Client: The target is a pyridoxamine 5'-phosphate oxidase family protein from Aeromicrobium, possibly one domain of it: MSQTGPTVLDHDEALALLGAGVVGRIAFVDHDGTLQLVPVNYRELDGDVFWLTAAGGILARSADADQVAFQVDHHDDTFQSGWSILLRGRAEVVHDEGLAATLADRGLRPWAPGERTTLVRLRAAAMTGRRVRLAPA

The starting nanobody, numbered sequentially along its chain, is: QVQLQESGGGLVQPGGSLRLSCAASGSSIIHYVLGWYRQAPGKQREPVAISLAKSLTDYAEPVKGRFTISRDNAQNKVYLQMNSLKPEDTAVYYCWLERLRDGYISWGQGTQVTVSS

A model of the two together, with the target as the first chain:
Amino acid sequence: MSQTGPTVLDHDEALALLGAGVVGRIAFVDHDGTLQLVPVNYRELDGDVFWLTAAGGILARSADADQVAFQVDHHDDTFQSGWSILLRGRAEVVHDEGLAATLADRGLRPWAPGERTTLVRLRAAAMTGRRVRLAPA
Amino acid sequence: QVQLQESGGGLVQPGGSLRLSCAASGSSIIHYVLGWYRQAPGKQREPVAISLAKSLTDYAEPVKGRFTISRDNAQNKVYLQMNSLKPEDTAVYYCWLERLRDGYISWGQGTQVTVSS
Repeated sequence: MSQTGPTVLDHDEALALLGAGVVGRIAFVDHDGTLQLVPVNYRELDGDVFWLTAAGGILARSADADQVAFQVDHHDDTFQSGWSILLRGRAEVVHDEGLAATLADRGLRPWAPGERTTLVRLRAAAMTGRRVRLAPA
Repeated sequence: QVQLQESGGGLVQPGGSLRLSCAASGSSIIHYVLGWYRQAPGKQREPVAISLAKSLTDYAEPVKGRFTISRDNAQNKVYLQMNSLKPEDTAVYYCWLERLRDGYISWGQGTQVTVSS
């Protein structure tokens, strides 16, 4: 029973992997029609994804987009296997100071100390997780 | 820090089976990469099996089809079921975990598996 192609992960496994990830990518269509694809340090909480951004920057504008995609993956070089998680939904600026403090305790902090930042949440409407393997040569 | 303790090693005849257990304490394992490595006398430590998620596992070629890694996130344990054991499987087996966010790694102290007539 060799597994040589992508396999869709169940929800709980995909959620656990989303919580294990480090850097993801945010994609959206900006106000001027530009397709943006920007790497981001993120944290997962209760199925939603959070990131920090400079106020008024590219990632802050994701809160104005009709739809946002987020992707994260990992590849293990020793076993040449990995996974990928894709989320789609809407982003919003978070004003809840308690939630911001919770995420900071989990390691979501400004890159530079004292930097002014905005917290953005992706409210995931859909999540897909897939396994990835390299086929033998 | 996460502490790992292996158990279940021992002496077994060729063709026999053993189940190794690894208990984790200090943190939940749900977000960790988990695995088993082994080291035979005079050899380098080598990978045996990896669990990226409950159903996302892989194996080194010498053990494929004979060994099965599994995890129990609720009980904070990882297992290695070893079937059809051969003398070349004789080694100290180590449980291992990694947190991807910062690269933190922890190793167990190891459990001896000896396959001999």

Where does it sit?

Consultant: CDR1 meets the target helix around Ala16, CDR2 runs from target Glu13 across Phe79 and Trp83 to Arg131 and Arg133, and CDR3 reaches target His74 and Arg43. All structures and binding outcomes here are computed predictions, with no assay behind them.

Client: What does L52Q do in CDR2?

Consultant: It is favored by the calculation and becomes the template, the design that further replacements build on. Leu52 rests against target Gly82 and Trp83. Gln52 stays against that tryptophan while hydrogen bonding to it and to the target's Ser81 backbone. An amide probably suits a spot offering polar partners beside an aromatic ring.

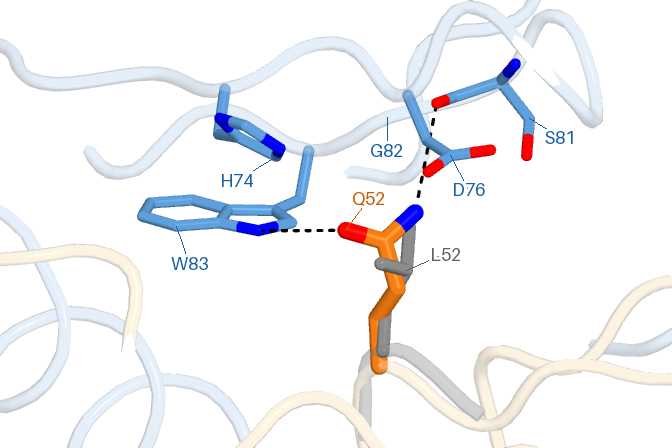
L52Q near target Ser81, Gly82 and Trp83, with the old side chain gray, the new one orange and target residues blue. These views use one predicted model apiece and draw its polar contacts as dashes; a bond that most other predictions lack is treated as absent in the text.

Client: And S55T/D58S/R101N, across CDR2 and CDR3?

Consultant: The calculation strongly disfavors it. Thr55 adds hydrogen bonds to target Arg131, and Asn101 removes a positive charge near target Arg43, but Ser58 gives up the salt bridges to target Arg131 and Arg133. Losing that acid is a plausible cause, though the replacements cannot be separated.

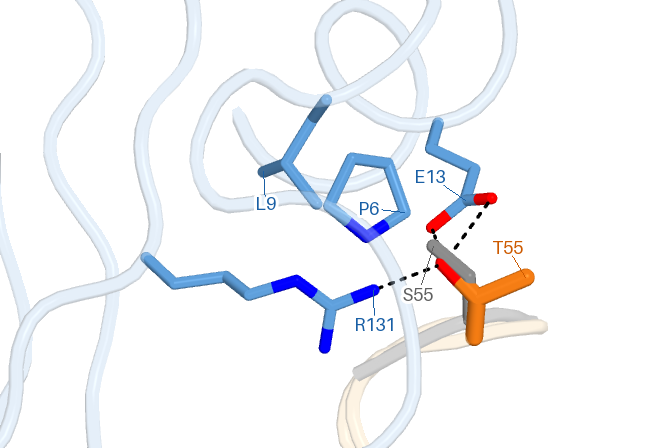
S55T with target Glu13 and Arg131.

Client: How about L100T in CDR3?

Consultant: That variant is disfavored. Both side chains touch target His74, but the smaller, more polar threonine probably covers it less well. Binder Gln52 also loses contact with target Trp83.

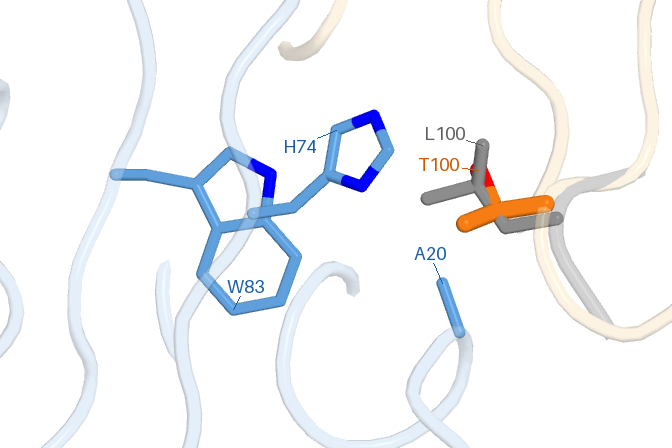
L100T with target Ala20, His74 and Trp83.

Client: What about Y32D/A53G, in CDR1 and CDR2?

Consultant: It is heavily disfavored by the calculation. Neither residue at binder position 32 has a lasting target contact. Ala53 nestles against target Glu13 and Leu17, which Gly53 only grazes, and binder Lys54 loses its close fit to Glu13. These modest changes do not readily explain so large a setback.

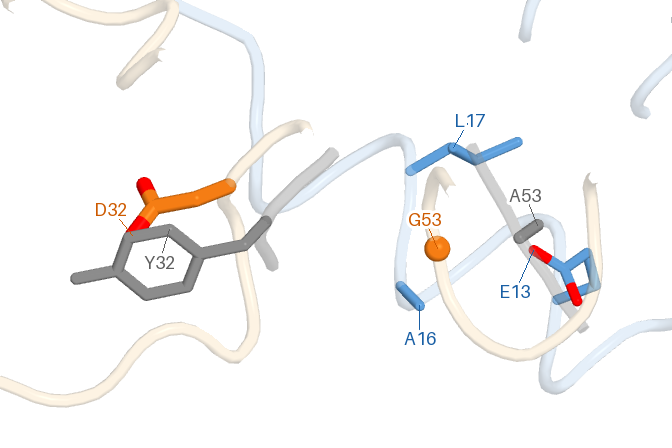
Y32D/A53G with target Glu13, Ala16 and Leu17.

Client: And I30L/V33T in CDR1?

Consultant: The calculation favors this pair, which joins the template. Leu30 leans on target Ala16 just as isoleucine does, and binder position 33 makes no persistent target contact either way. The contacts leave the gain unexplained.

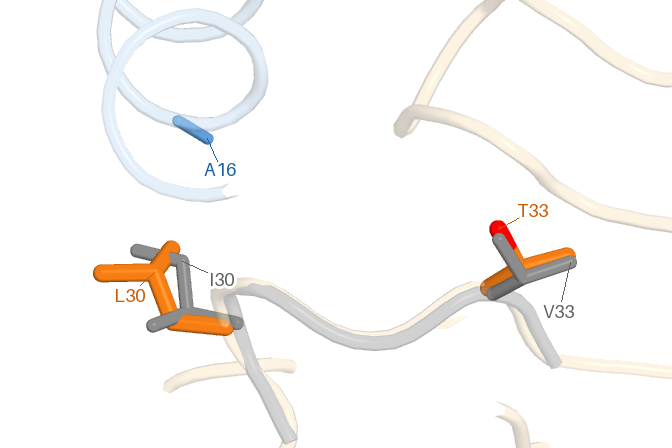
I30L/V33T with target Ala16.

Client: What happens with A53G/L56I/E98K?

Consultant: This variant is favored, and all its replacements are carried forward. Leu56 lies against target Trp83 and Arg131; Ile56 touches target Leu9 and Trp83, and its backbone hydrogen bonds to target Glu13. Gly53 merely brushes Glu13, while CDR3 position 98 has no steady contact before or after. A better hydrophobic fit at 56 may help, but no replacement is isolated.

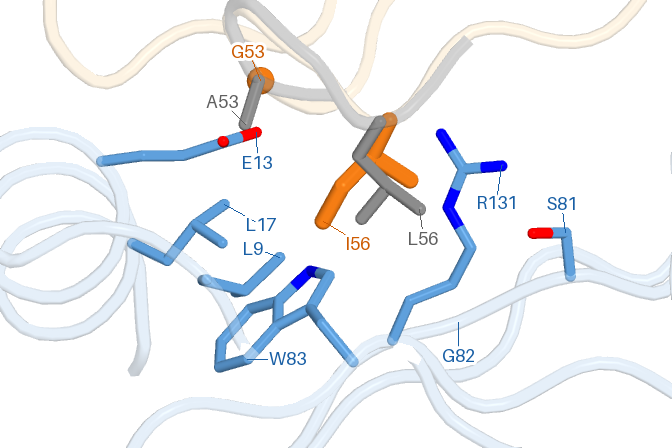
A53G and L56I with target Leu9, Glu13, Trp83 and Arg131.

Client: And I56Y/T57S in CDR2?

Consultant: The calculation disfavors it by a wide margin. Tyr56 lies against target Arg131, abandoning target Leu9, Trp83 and the backbone bond to Glu13. Ser57 loses threonine's faint touch on Arg131, and CDR1 loosens from target Ala16. The ring may be too bulky for the isoleucine's place.

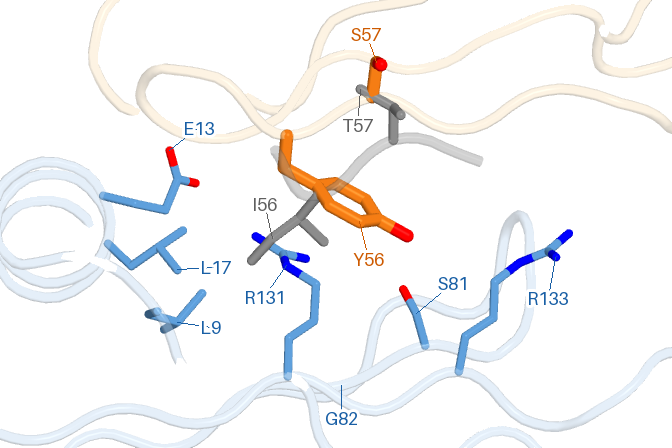
I56Y/T57S with target Leu9, Glu13, Arg131 and Arg133.

Client: What does I105E do in CDR3?

Consultant: The calculation is essentially indifferent, so the template stays. Neither side chain holds a target contact, which probably explains the tolerance.

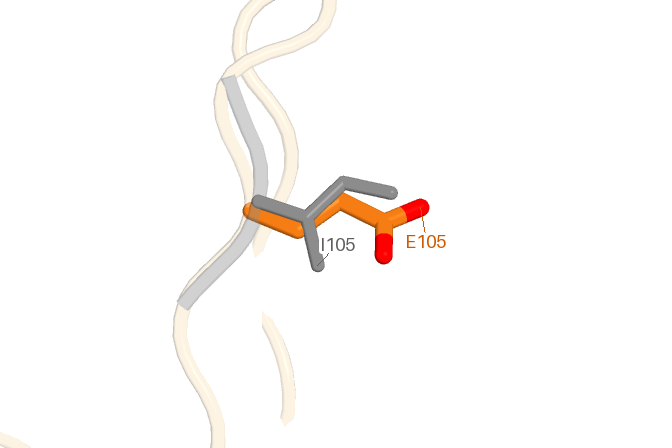
I105E, with no target residue near enough to draw.

Client: How does H31T/G53S/K54N fare?

Consultant: It comes out disfavored. Thr31 still touches target Gly19 and Ala20 but loses histidine's contact and hydrogen bond with target Ala16. Ser53 gains a hydrogen bond to target Glu13, while binder positions 54 and 56 lose their backbone bonds to it. The new bond apparently cannot offset these losses along the helix.

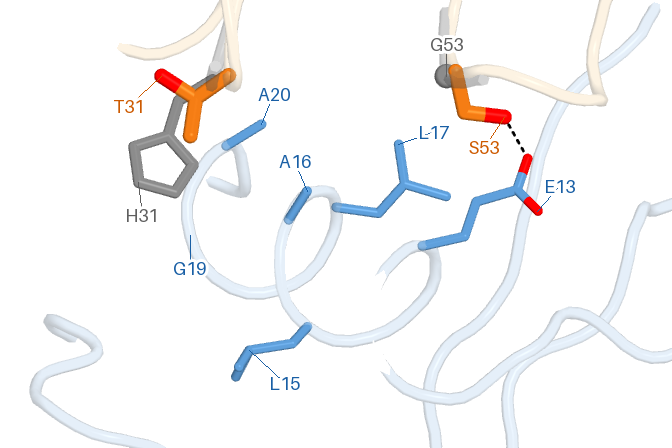
H31T and G53S with target Glu13, Ala16, Gly19 and Ala20.

Client: And G53Y/S55K/Y59V, all in CDR2?

Consultant: That is strongly disfavored by the calculation. Tyr53 spreads over target Glu13, Ala16 and Leu17, and Lys55 forms a salt bridge with target Asp10. However, serine's side-chain bond to Glu13 and backbone bond to target Arg131 disappear, as does binder Lys54's bond to Glu13. Binder position 59 only skims target Phe79 either way. The larger side chains may crowd the loop.

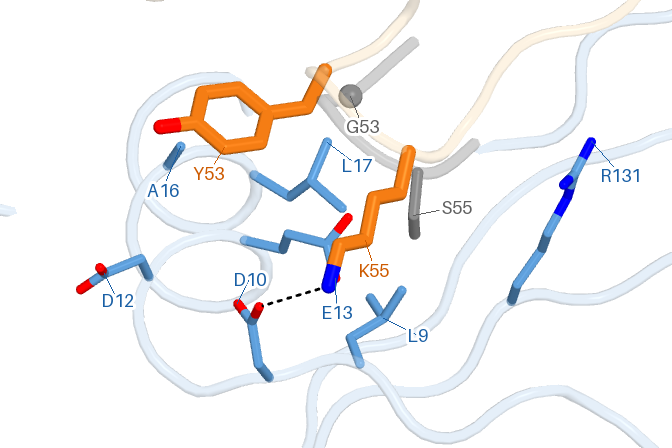
G53Y and S55K with target Asp10, Glu13, Ala16 and Leu17.

Client: What about I50L/Q52K in CDR2?

Consultant: The calculation weighs heavily against it. Leu50 keeps target Phe79 but shifts from target Asp76 to Thr78. Lys52 makes a salt bridge with Asp76 and a hydrogen bond to target Ser81, yet leaves target Trp83. A charge pair may poorly repay the cost of stripping water from lysine, though Leu50 could also contribute.

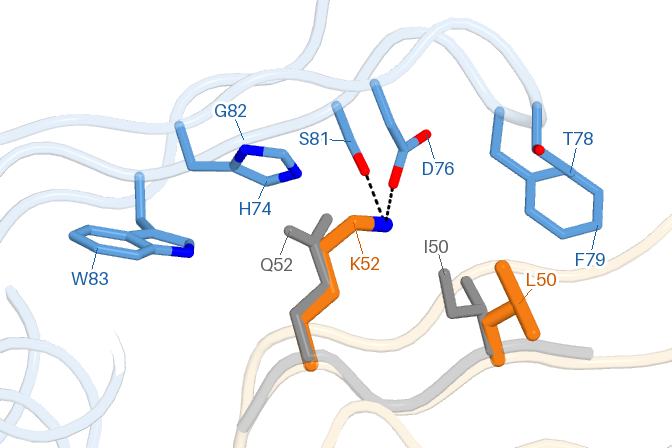
I50L/Q52K with target Asp76, Phe79, Ser81 and Trp83.

Client: And Y32D alone?

Consultant: It is neither favored nor disfavored, and is not kept. Binder position 32 remains without a stable contact, although binder Gln52 loses its hydrogen bond to target Trp83. Since the template already carries Gly53, the earlier Y32D/A53G result seems to depend on the surrounding sequence.

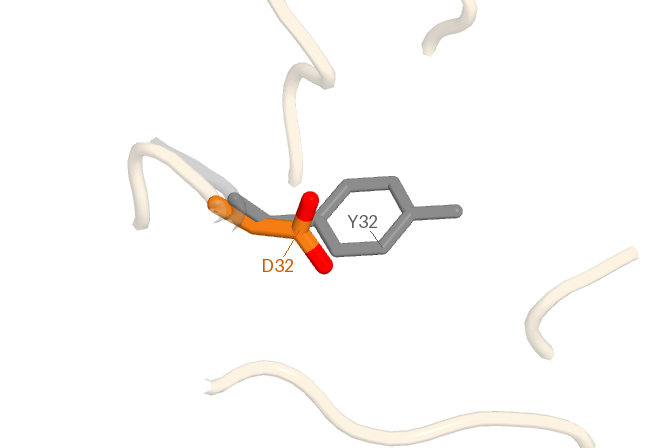
Y32D, with no target residue within drawing range.

Client: What does S55E do?

Consultant: The calculation disfavors it. Glu55 keeps the backbone bonds to target Glu13 and Arg131 and adds a bond to the target's Asp10 backbone, but loses serine's side-chain bond to Glu13. It also puts an acid beside both target acids, so repulsion is a likely cost.

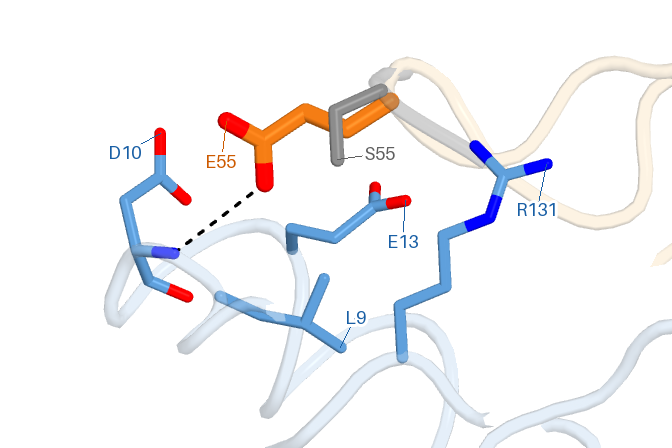
S55E with target Asp10, Glu13 and Arg131.

Client: How about D58E/Y59A/R101K?

Consultant: The calculation sees little difference, leaving the template unchanged. Glu58 keeps target Phe79 and Ser81, moving the salt bridge from target Arg133 to Arg131. Ala59, like tyrosine, hardly reaches Phe79. Lys101 trades a bond to the target's Arg106 backbone for one to Gly19 and remains near target Arg43. Preserving both charges probably helps.

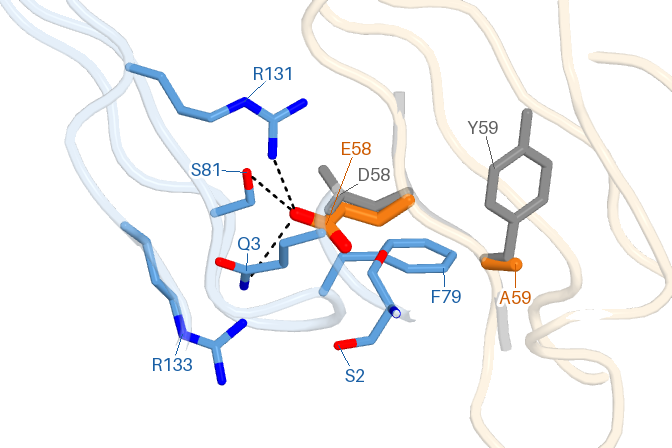
D58E and Y59A with target Phe79, Ser81, Arg131 and Arg133.

Client: And I56V/D58E/R101K?

Consultant: This too is about level with the template and is not adopted. Val56 loses target Trp83 but retains target Leu9 and the backbone bond to Glu13. Glu58 again pairs with target Arg131, and Lys101 touches target Val22. A smaller branched side chain seems tolerable at 56 in this combination.

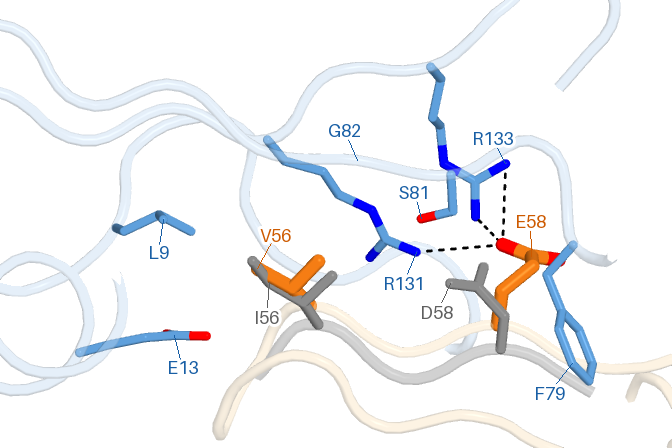
I56V and D58E with target Leu9, Glu13, Phe79 and Arg131.

Client: What happens with D58L?

Consultant: It is sharply disfavored by the calculation. Leu58 touches target Phe79, Ser81 and the target's N-terminus, but loses the hydrogen bond to Ser81 and the salt bridge to target Arg133. This lone replacement, together with the serine and glutamate variants, suggests that the negative charge matters.

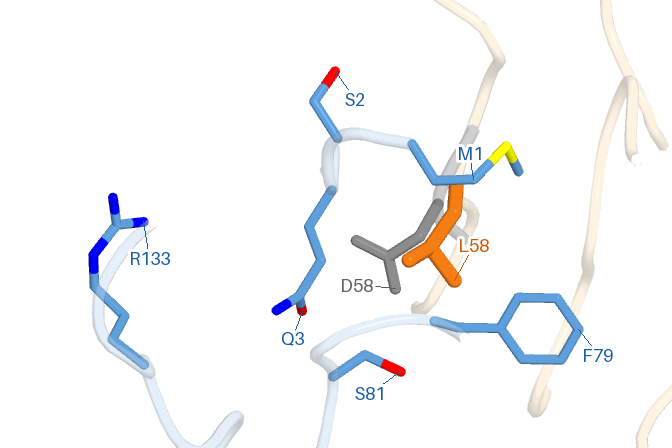
D58L with target Met1, Phe79, Ser81 and Arg133.

Client: Which design is best overall?

Consultant: The template carrying I30L/V33T/L52Q/A53G/L56I/E98K is strongly favored over the start, with a confidently predicted interface. Its sequence is: QVQLQESGGGLVQPGGSLRLSCAASGSSILHYTLGWYRQAPGKQREPVAISQGKSITDYAEPVKGRFTISRDNAQNKVYLQMNSLKPEDTAVYYCWLKRLRDGYISWGQGTQVTVSS

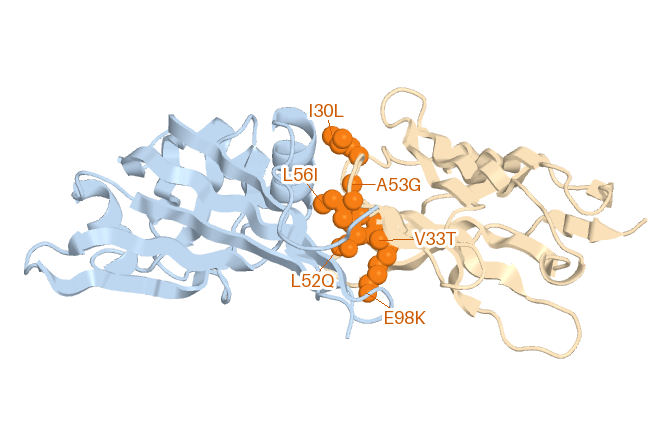
The final complex, with the target pale blue, the binder pale orange and side chains that differ from the start as orange spheres.

Client: What does this target want from a binder?

Consultant: The predictions favor an interface carried mainly by CDR2: glutamine at 52 beside target Ser81 and Trp83, a branched hydrophobic residue at 56 against target Leu9, and an acid at 58 facing target Arg131 or Arg133. They favor serine at 55 and backbone bonds from binder positions 54 to 56 to target Glu13. Leucine at 100 is preferred to threonine against target His74. With less direct evidence, they support keeping binder His31 on the target helix and binder Ile50 on target Phe79.

They argue against an uncharged residue at 58 or an acid at 55 and, from combined replacements only, against tyrosine at 53 or 56 and lysine at 52 or 55. Here, an added salt bridge or extra contact often fails to improve predicted binding when it displaces an existing hydrogen bond or close fit.